Client: What is the target, and where does the binder sit?

Consultant: It is a Neisseria branched-chain amino acid ABC transporter, possibly just one domain. The binder, a nanobody, sits on a mostly helical surface of mixed charged and hydrophobic residues. All structures and outcomes here are computed, not measured, so real binding may differ.

Client: The target sequence is MPNAYEEYQTALRQIDELMAYLRSHQSPACALAEEEDAVLIRLADWKTDLRPQHRAAMLEIGRYYQRYIESGGQS

The starting nanobody is EVQLVESGGGLVQPGGSLRLSCTTSTSLSSLYSVGWYRQAPGKQRELVASITRGGRTNYADSMKGRFTISRDNARNTVFLEMNNLTTEDTAVYYCNALDGDIDSPLRMYWGQGTQVTVSS

In silico complex, binder last:
Amino acid sequence: MPNAYEEYQTALRQIDELMAYLRSHQSPACALAEEEDAVLIRLADWKTDLRPQHRAAMLEIGRYYQRYIESGGQS
Amino acid sequence: EVQLVESGGGLVQPGGSLRLSCTTSTSLSSLYSVGWYRQAPGKQRELVASITRGGRTNYADSMKGRFTISRDNARNTVFLEMNNLTTEDTAVYYCNALDGDIDSPLRMYWGQGTQVTVSS
């Protein structure tokens, strides 16, 4: 299993990729677009304030990354 | 349960200004963020601005420079100052709150909306 520092470094890279993607792509469904706005607000805070102990946040970042980057934005 | 009450909407002439208020039923300082959306006739609801409890602001690109979001924790109120208004700003403006923490899921709450009409 990756150690906490490796997971943390991965999450930091994923935040940057997610922010770039979501700023240039928005779902046509109103509710999904509003959820994506909330994710962008969170990503901005995570970019500056995420710490290695924020394990739930790192898992959530990974789920967003899989959803938006790896799976091409499938809901 | 978080309740949000908007006020300050109304009719204003082009070039005018308006300040919207959103009062929260729970302590504003406990909410992750509070912000504003708007929905013009025939359009999807869109983000206008948000402010986190840490003070980080976010503005939609088209509103940047004309609109200012601010917060008053003592009054549990978030303000949207809208300047240099045009008819394109005519919409229902909704207060939106995100409740949660950096390391937890967020819950989303909405107000009932306040109408802003820019017309000569």

Consultant: Numbering runs sequentially along each chain, not by an antibody scheme. The nanobody's framework meets target Glu34 and Asp37, CDR1 and CDR2 gather around target Asp45, and CDR3 runs past target Arg42 toward Ala57. This design is the first baseline, and each variant is compared with the best so far.

Client: In the binder's CDR3, Leu98 rests on target Ala38, while Asp103 touches target His54 and hydrogen-bonds to the backbone of Ala56 and Ala57. Does Leu98Phe/Asp103Pro damage binding?

Consultant: It does; predicted binding suffers greatly, and no reliable complex emerges. Phenylalanine may crowd the interface, or proline may distort the loop.

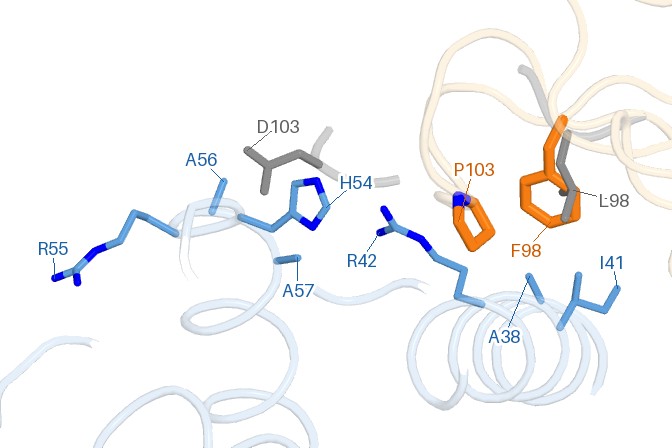
Leu98Phe/Asp103Pro on the earlier pose, with old side chains gray, new ones orange and target residues, including Ala38 and His54, blue. The close-ups each come from a single predicted structure, whose polar contacts are dashed; some don't hold up in repeat predictions, and the text doesn't count them.

Client: Arg56 in CDR2 salt-bridges to target Asp45 and contacts Ala44 and Thr48. Ile102 in CDR3 meets target Arg42, Trp46, Asp49 and His54. Does Arg56Asn/Ile102Pro help or hurt?

Consultant: It hurts, in the prediction. Asn56 hydrogen-bonds to target Asp45, but Pro102 keeps only a backbone bond to target Arg42, and binder Asp103 loses its hydrogen bonds. CDR3 seems to loosen.

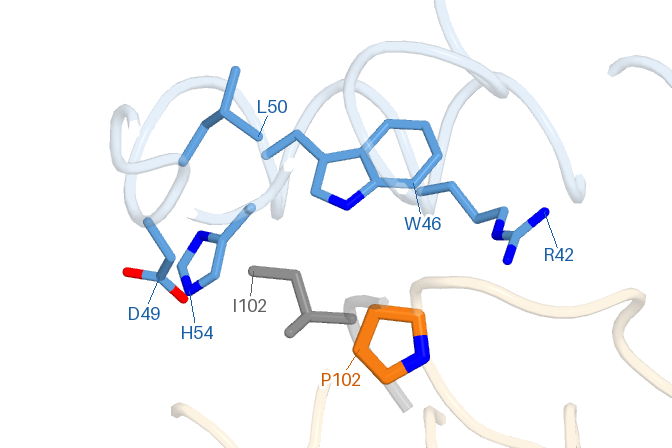
Ile102Pro beside target Arg42, Trp46 and His54.

Client: Tyr32 in CDR1 lies against target Ile41, Arg42 and Asp45, hydrogen-bonding to the last. Asp103 holds the target's backbone. Does Tyr32His/Asp103Asn make the binder stick better?

Consultant: No, predicted binding is worse. Asn103 preserves aspartate's contacts, whereas His32 loses target Ile41 and the hydrogen bond. The shorter ring may contribute, though neither mutation is isolated.

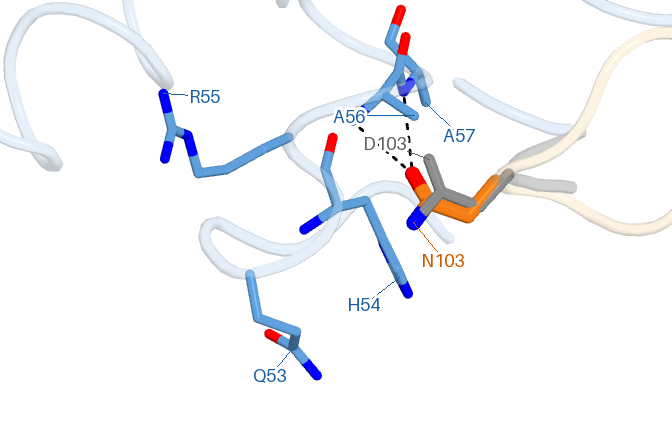
Asp103Asn beside target His54, Ala56 and Ala57.

Client: In CDR3, Asp101 bonds through its backbone to target Arg42, and Leu106 leans on that arginine. What is the expected effect of Asp101Asn/Leu106Ile?

Consultant: It is expected to enhance binding, and becomes the baseline. Ile106 still meets target Arg42, while Asn101 only grazes it. The contacts don't explain the gain.

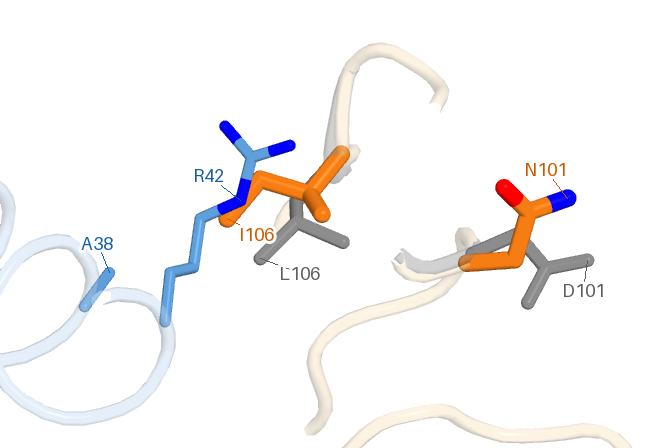
Asp101Asn/Leu106Ile near target Ala38 and Arg42.

Client: Binder Tyr32 hydrogen-bonds to target Asp45, and binder Arg56 salt-bridges to it. Does Tyr32Phe/Arg56Asn do anything to binding?

Consultant: Yes, it sharply weakens predicted binding. Phe32 touches only target Arg42, and Asn56 bonds to target Ala44 and Thr48. Binder Arg53 takes over the salt bridge, apparently without compensating in this arrangement.

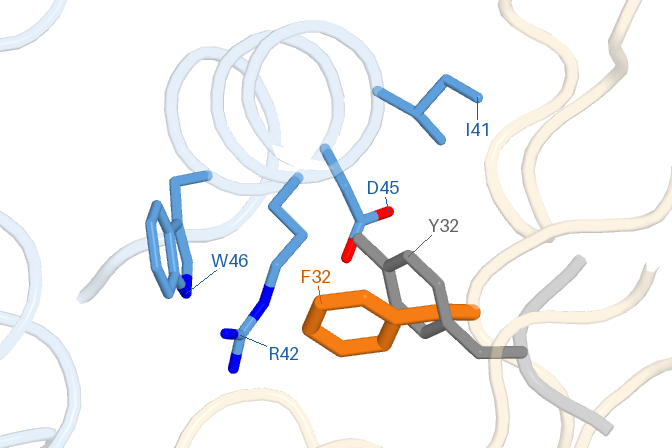
Tyr32Phe among target Ile41, Arg42, Asp45 and Trp46.

Client: Tyr32 contacts target Arg42 and Asp45, Asn101 grazes target Arg42, and Asp103 holds target Ala56 and Ala57. Is Tyr32Met/Asn101Leu/Asp103Ser damaging?

Consultant: It is; modelled binding falls steeply. Leu101 gains a backbone bond to target Arg42, but Met32 loses target Asp45 and Ser103 makes no hydrogen bonds to the target. Those losses probably outweigh the gain.

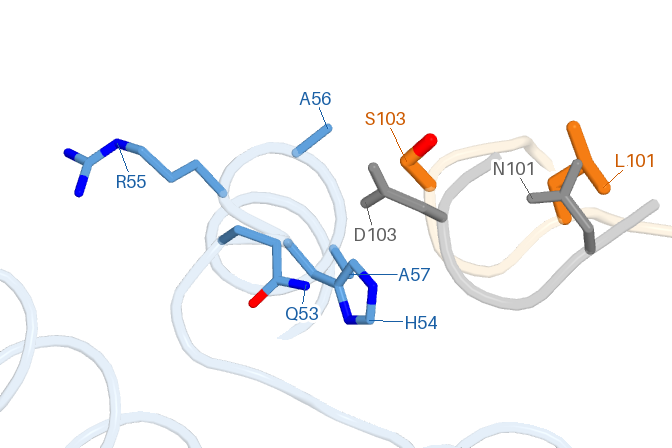
Asn101Leu/Asp103Ser near target His54, Ala56 and Ala57.

Client: Binder Tyr32, Ile106 and the backbone of Ser104 all meet target Arg42. Does Tyr32Asp/Ser104Asn/Ile106Val help or hurt?

Consultant: It is predicted to hurt badly, leaving no credible placement. Asp32 would bring negative charge beside target Asp45, and valine offers less hydrophobic surface; either could matter.

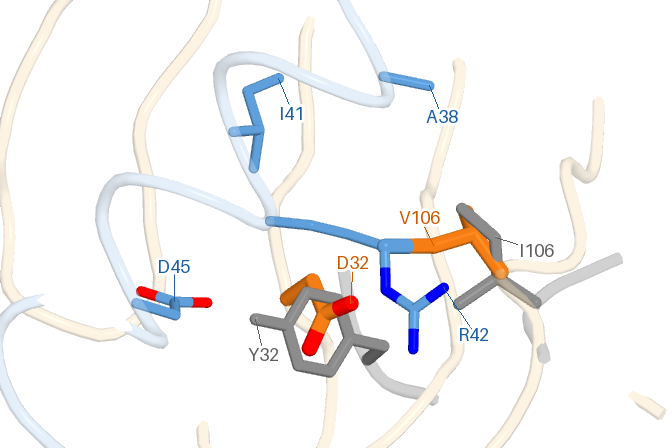
Tyr32Asp/Ile106Val near target Ala38, Arg42 and Asp45.

Client: Ile106 rests on target Arg42, while its neighbour Arg107 has no lasting target contact. Does Ile106Leu/Arg107Val improve binding?

Consultant: No, computed binding worsens. Leu106 still meets target Arg42 and Val107 stays clear, so the contacts offer little explanation. Isoleucine's branching may suit the loop, or Arg107 may help indirectly.

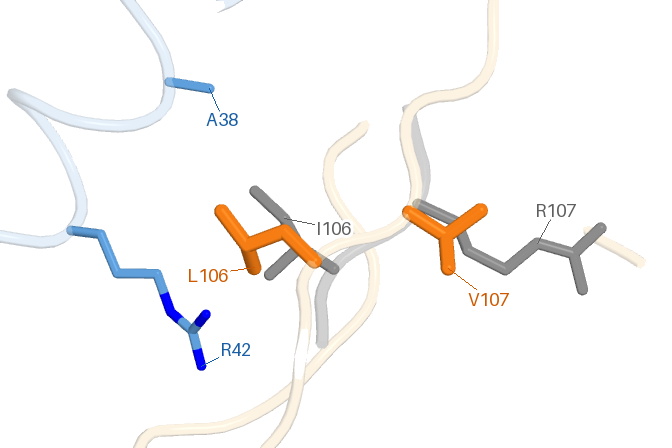
Ile106Leu/Arg107Val near target Ala38 and Arg42.

Client: Tyr32 and Arg56 both bond to target Asp45, and Leu98 sits against target Ala38. What should I expect from Tyr32Phe/Arg56Asn/Leu98Thr?

Consultant: Binding is expected to strengthen, making this the baseline. Phe32 contacts target Arg42, Asp45 and Trp46, binder Asn56 and Thr52 hydrogen-bond to target Asp45, and Thr98 only brushes target Ala38. Tyr32Phe/Arg56Asn alone fared much worse, so Leu98Thr makes the difference in this combination. Perhaps its smaller side chain lets the loops settle differently.

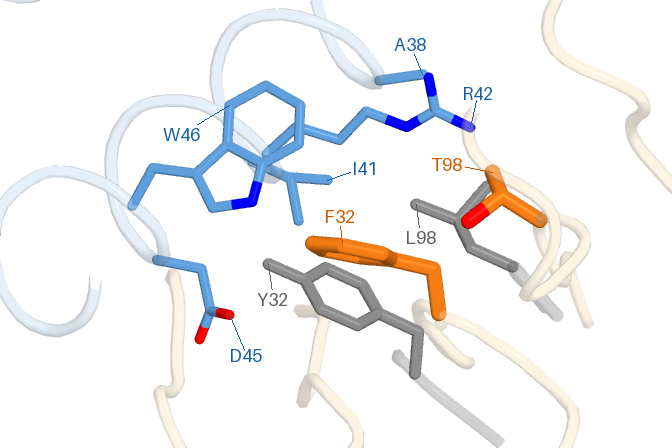
Tyr32Phe/Leu98Thr near target Ala38, Arg42, Asp45 and Trp46.

Client: Ser104 now hydrogen-bonds to target Glu60, and Arg107 still has no steady partner. Does Ser104Gly/Arg107Glu affect binding at all?

Consultant: Yes, predicted binding weakens greatly, and the nanobody docks differently. Gly104 bonds through its backbone to target Arg42, while Glu107 finds no lasting contact. Reversing a charge near this acidic surface may be unfavorable even without touching it.

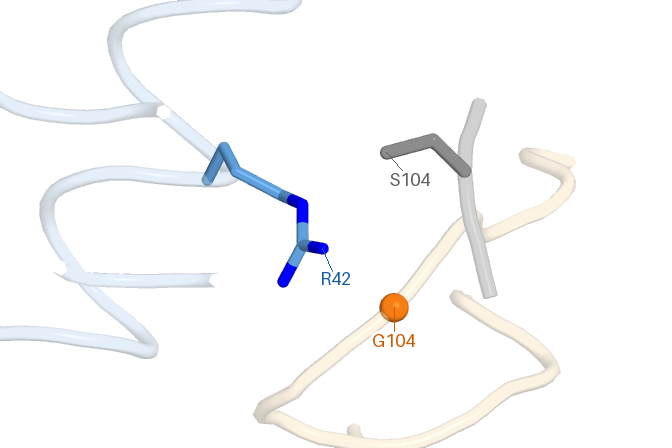
Ser104Gly near target Arg42, with the old binder laid onto the new pose.

Client: Ile102 now nestles among target Arg42, Trp46, Ala56 and Ala57, and Ile106 covers target Ala38, Val39 and Arg42. Does Ile102Phe/Ile106Asn harm binding?

Consultant: It does, severely, in the prediction; no dependable complex forms. A ring may be too bulky at 102, and a polar amide would suit the hydrophobic patch under 106 poorly.

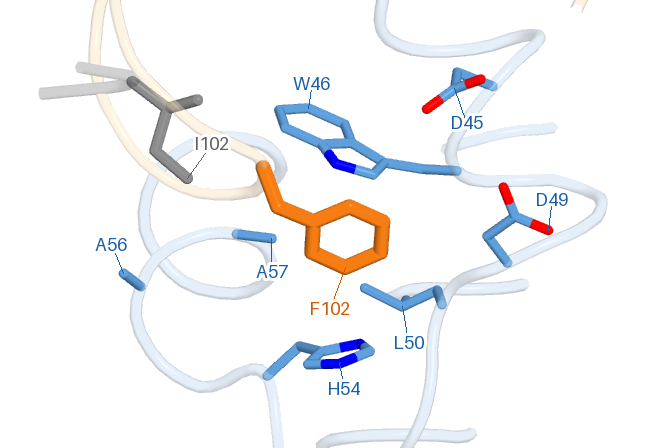
Ile102Phe on the earlier pose, near target Trp46, Ala56 and Ala57.

Client: Ser33 in CDR1 skims target Ile41, Thr52 in CDR2 hydrogen-bonds to target Asp45, and Asp103 now only brushes target Glu60. Does Ser33Asp/Thr52Ser/Asp103Gly help or hurt?

Consultant: It hurts predicted binding. Asp33 and Ser52 meet target Ile41, Ser52 keeps its hydrogen bond, and Gly103's backbone bonds to target Glu60. However, binder Phe32 loses target Trp46. A charge against hydrophobic Ile41 may also be costly.

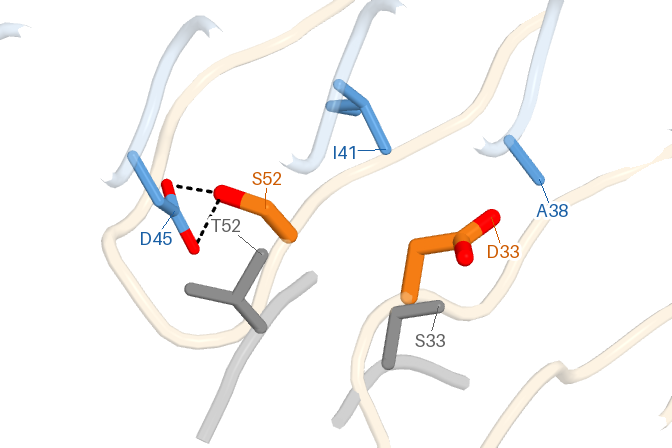
Ser33Asp/Thr52Ser near target Ala38, Ile41 and Asp45.

Client: Asn58 in CDR2 grazes target Ile41 and Ala44, Asn101 grazes target Arg42, and Ser104 bonds to target Glu60. Does Asn58Glu/Asn101Gln/Ser104Asn tighten binding?

Consultant: No, modelled binding is much worse. Glu58 gains a salt bridge to target Arg23, and Gln101 a backbone bond to target Arg42. But Asn104 leaves target Glu60, binder Ile102 leaves target Ala56 and Ala57, and binder Phe32 leaves target Trp46. The new polar contacts apparently cannot repay that lost packing.

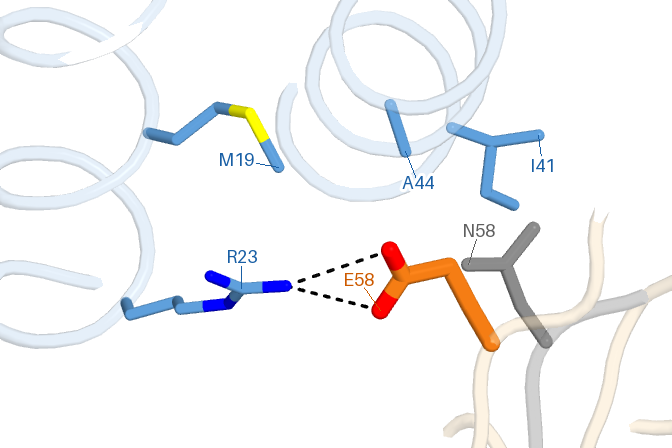
Asn58Glu near target Arg23, Ile41 and Ala44.

Client: Phe32 and Ile102 both press against target Arg42 and Trp46, and Met108 in CDR3 touches target Glu34. What is the expected effect of Phe32Lys/Ile102Arg/Met108Arg?

Consultant: It is expected to diminish binding drastically, with no trustworthy pose. Although the surface is acidic overall, this trades hydrophobic packing for positive charges beside target Arg42, a likely mismatch.

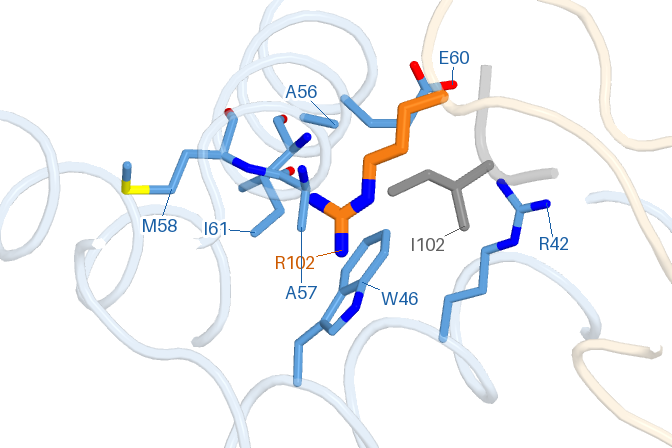
Ile102Arg on the earlier pose, near target Arg42, Trp46 and Glu60.

Client: Ser50 in CDR2 lies against target Ile41, while Phe32 and Ile102 share target Trp46. Does Phe32Val/Ser50Gln/Ile102Leu change binding?

Consultant: Yes, it greatly weakens predicted binding, and the docking becomes uncertain. Positions 32 and 102 stay hydrophobic, so their shape may matter, or glutamine may be too long at 50.

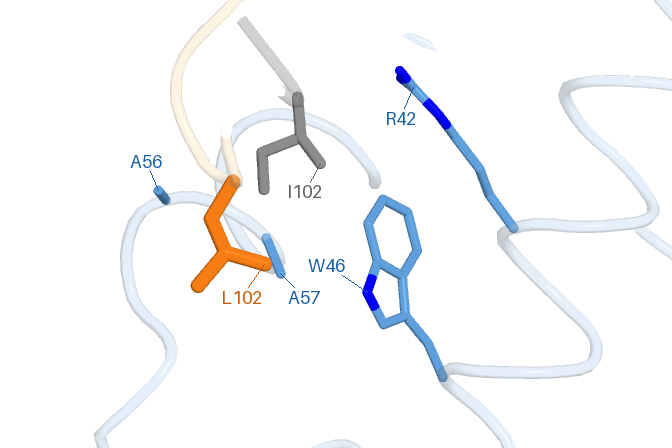
Ile102Leu on the earlier pose, near target Arg42, Trp46, Ala56 and Ala57.

Client: Ser33 skims target Ile41, and Ile106 covers target Ala38, Val39 and Arg42. Does Ser33Asn/Ile106Phe damage binding?

Consultant: It does; computed binding suffers heavily. Asn33 meets target Ile41, but Phe106 misses target Val39, binder Phe32 loses target Asp45 and Trp46, and binder Tyr37 loses its hydrogen bond to target Asp37. The larger side chains may push the nanobody out of position.

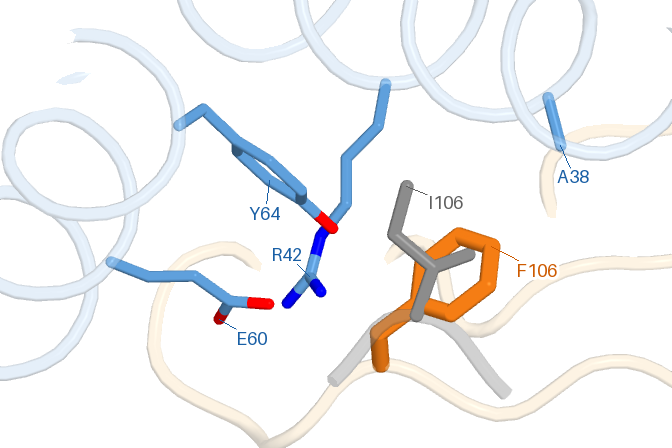
Ile106Phe near target Ala38 and Arg42, with the old binder laid onto the new pose.

Client: Phe32 and Thr52 both contact target Asp45, and Asn101 grazes target Arg42. Does Phe32Trp/Thr52Asp/Asn101Leu help or hurt?

Consultant: It is predicted to hurt greatly, with no convincing complex. Asp52 would replace a hydrogen-bond donor with a charge that repels target Asp45, and tryptophan may be oversized.

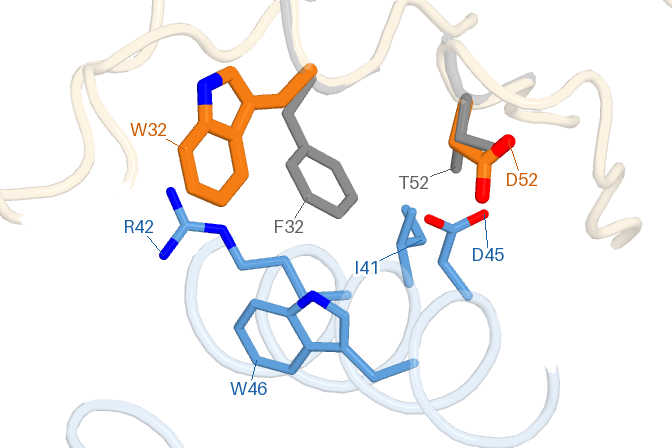
Phe32Trp/Thr52Asp on the earlier pose, near target Arg42, Asp45 and Trp46.

Client: Asn58 lightly touches target Ile41 and Ala44, and Ser104 hydrogen-bonds to target Glu60. Does Asn58Tyr/Ser104Gly make the binder stick better?

Consultant: Yes, predicted binding improves, and this becomes the baseline. Tyr58 and binder Leu47 now lie against target Ile41, while Gly104 only brushes target Glu60. Covering the isoleucine plausibly helps, though neither mutation is isolated. Glycine is tolerated here, which casts suspicion on Arg107Glu in the earlier pairing.

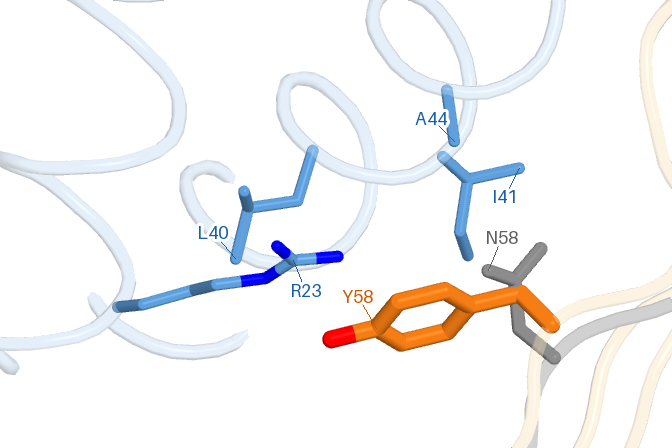
Asn58Tyr near target Arg23, Leu40, Ile41 and Ala44.

Client: Ser50 touches target Ile41, and Gly104 brushes target Glu60. What do you expect of Ser50Tyr/Gly104Thr?

Consultant: Binding is expected to drop sharply, with no reliable placement. Another ring may not fit around target Ile41, or threonine may restrict the CDR3 turn.

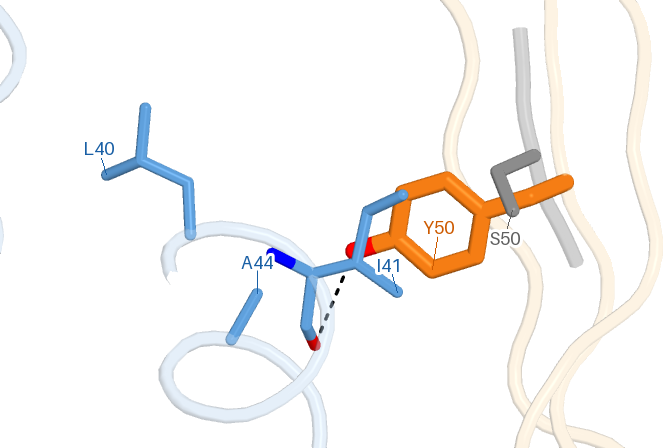
Ser50Tyr on the earlier pose, near target Leu40, Ile41 and Ala44.

Client: Which design is best overall?

Consultant: The one carrying Tyr32Phe/Arg56Asn/Asn58Tyr/Leu98Thr/Asp101Asn/Ser104Gly/Leu106Ile. It is predicted to bind far better than the start, with a confidently modelled interface.

Its sequence is EVQLVESGGGLVQPGGSLRLSCTTSTSLSSLFSVGWYRQAPGKQRELVASITRGGNTYYADSMKGRFTISRDNARNTVFLEMNNLTTEDTAVYYCNATDGNIDGPIRMYWGQGTQVTVSS

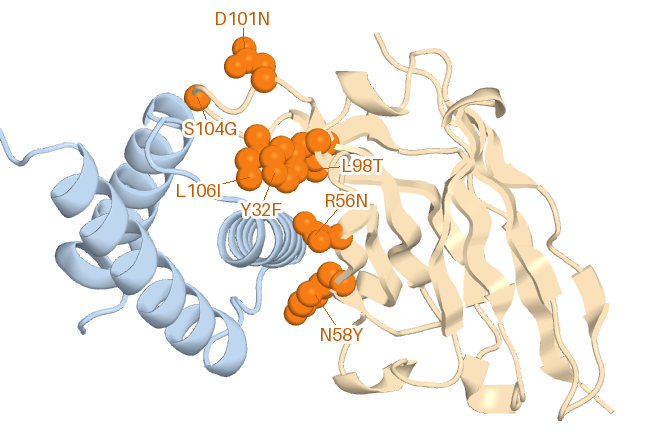
The final complex, with the target pale blue, the binder pale orange and side chains that differ from the start as orange spheres.

Client: What does this target want from a binder?

Consultant: The predictions favor well-fitted hydrophobic side chains around target Arg42: phenylalanine at binder 32 and isoleucine at 102, both reaching target Trp46, and isoleucine at 106 over target Ala38 and Val39. Phe32 is favored together with Asn56 and the smaller Thr98.

They also favor covering target Ile41 with binder Leu47, a small Ser50 and an aromatic Tyr58, and meeting target Asp45 with neutral hydrogen-bond donors, binder Thr52 and Asn56. Binder Tyr37, Arg45, Met108 and Trp110 hold target Glu34, with Tyr37 also bonding to target Asp37.

They disfavor proline at binder 102 or 103, charge at 32 or 102, acids at 33, 52 or 107, and extra bulk at 50, 98, 102 or 106. These mutations all came in combinations, so each warning is an inference.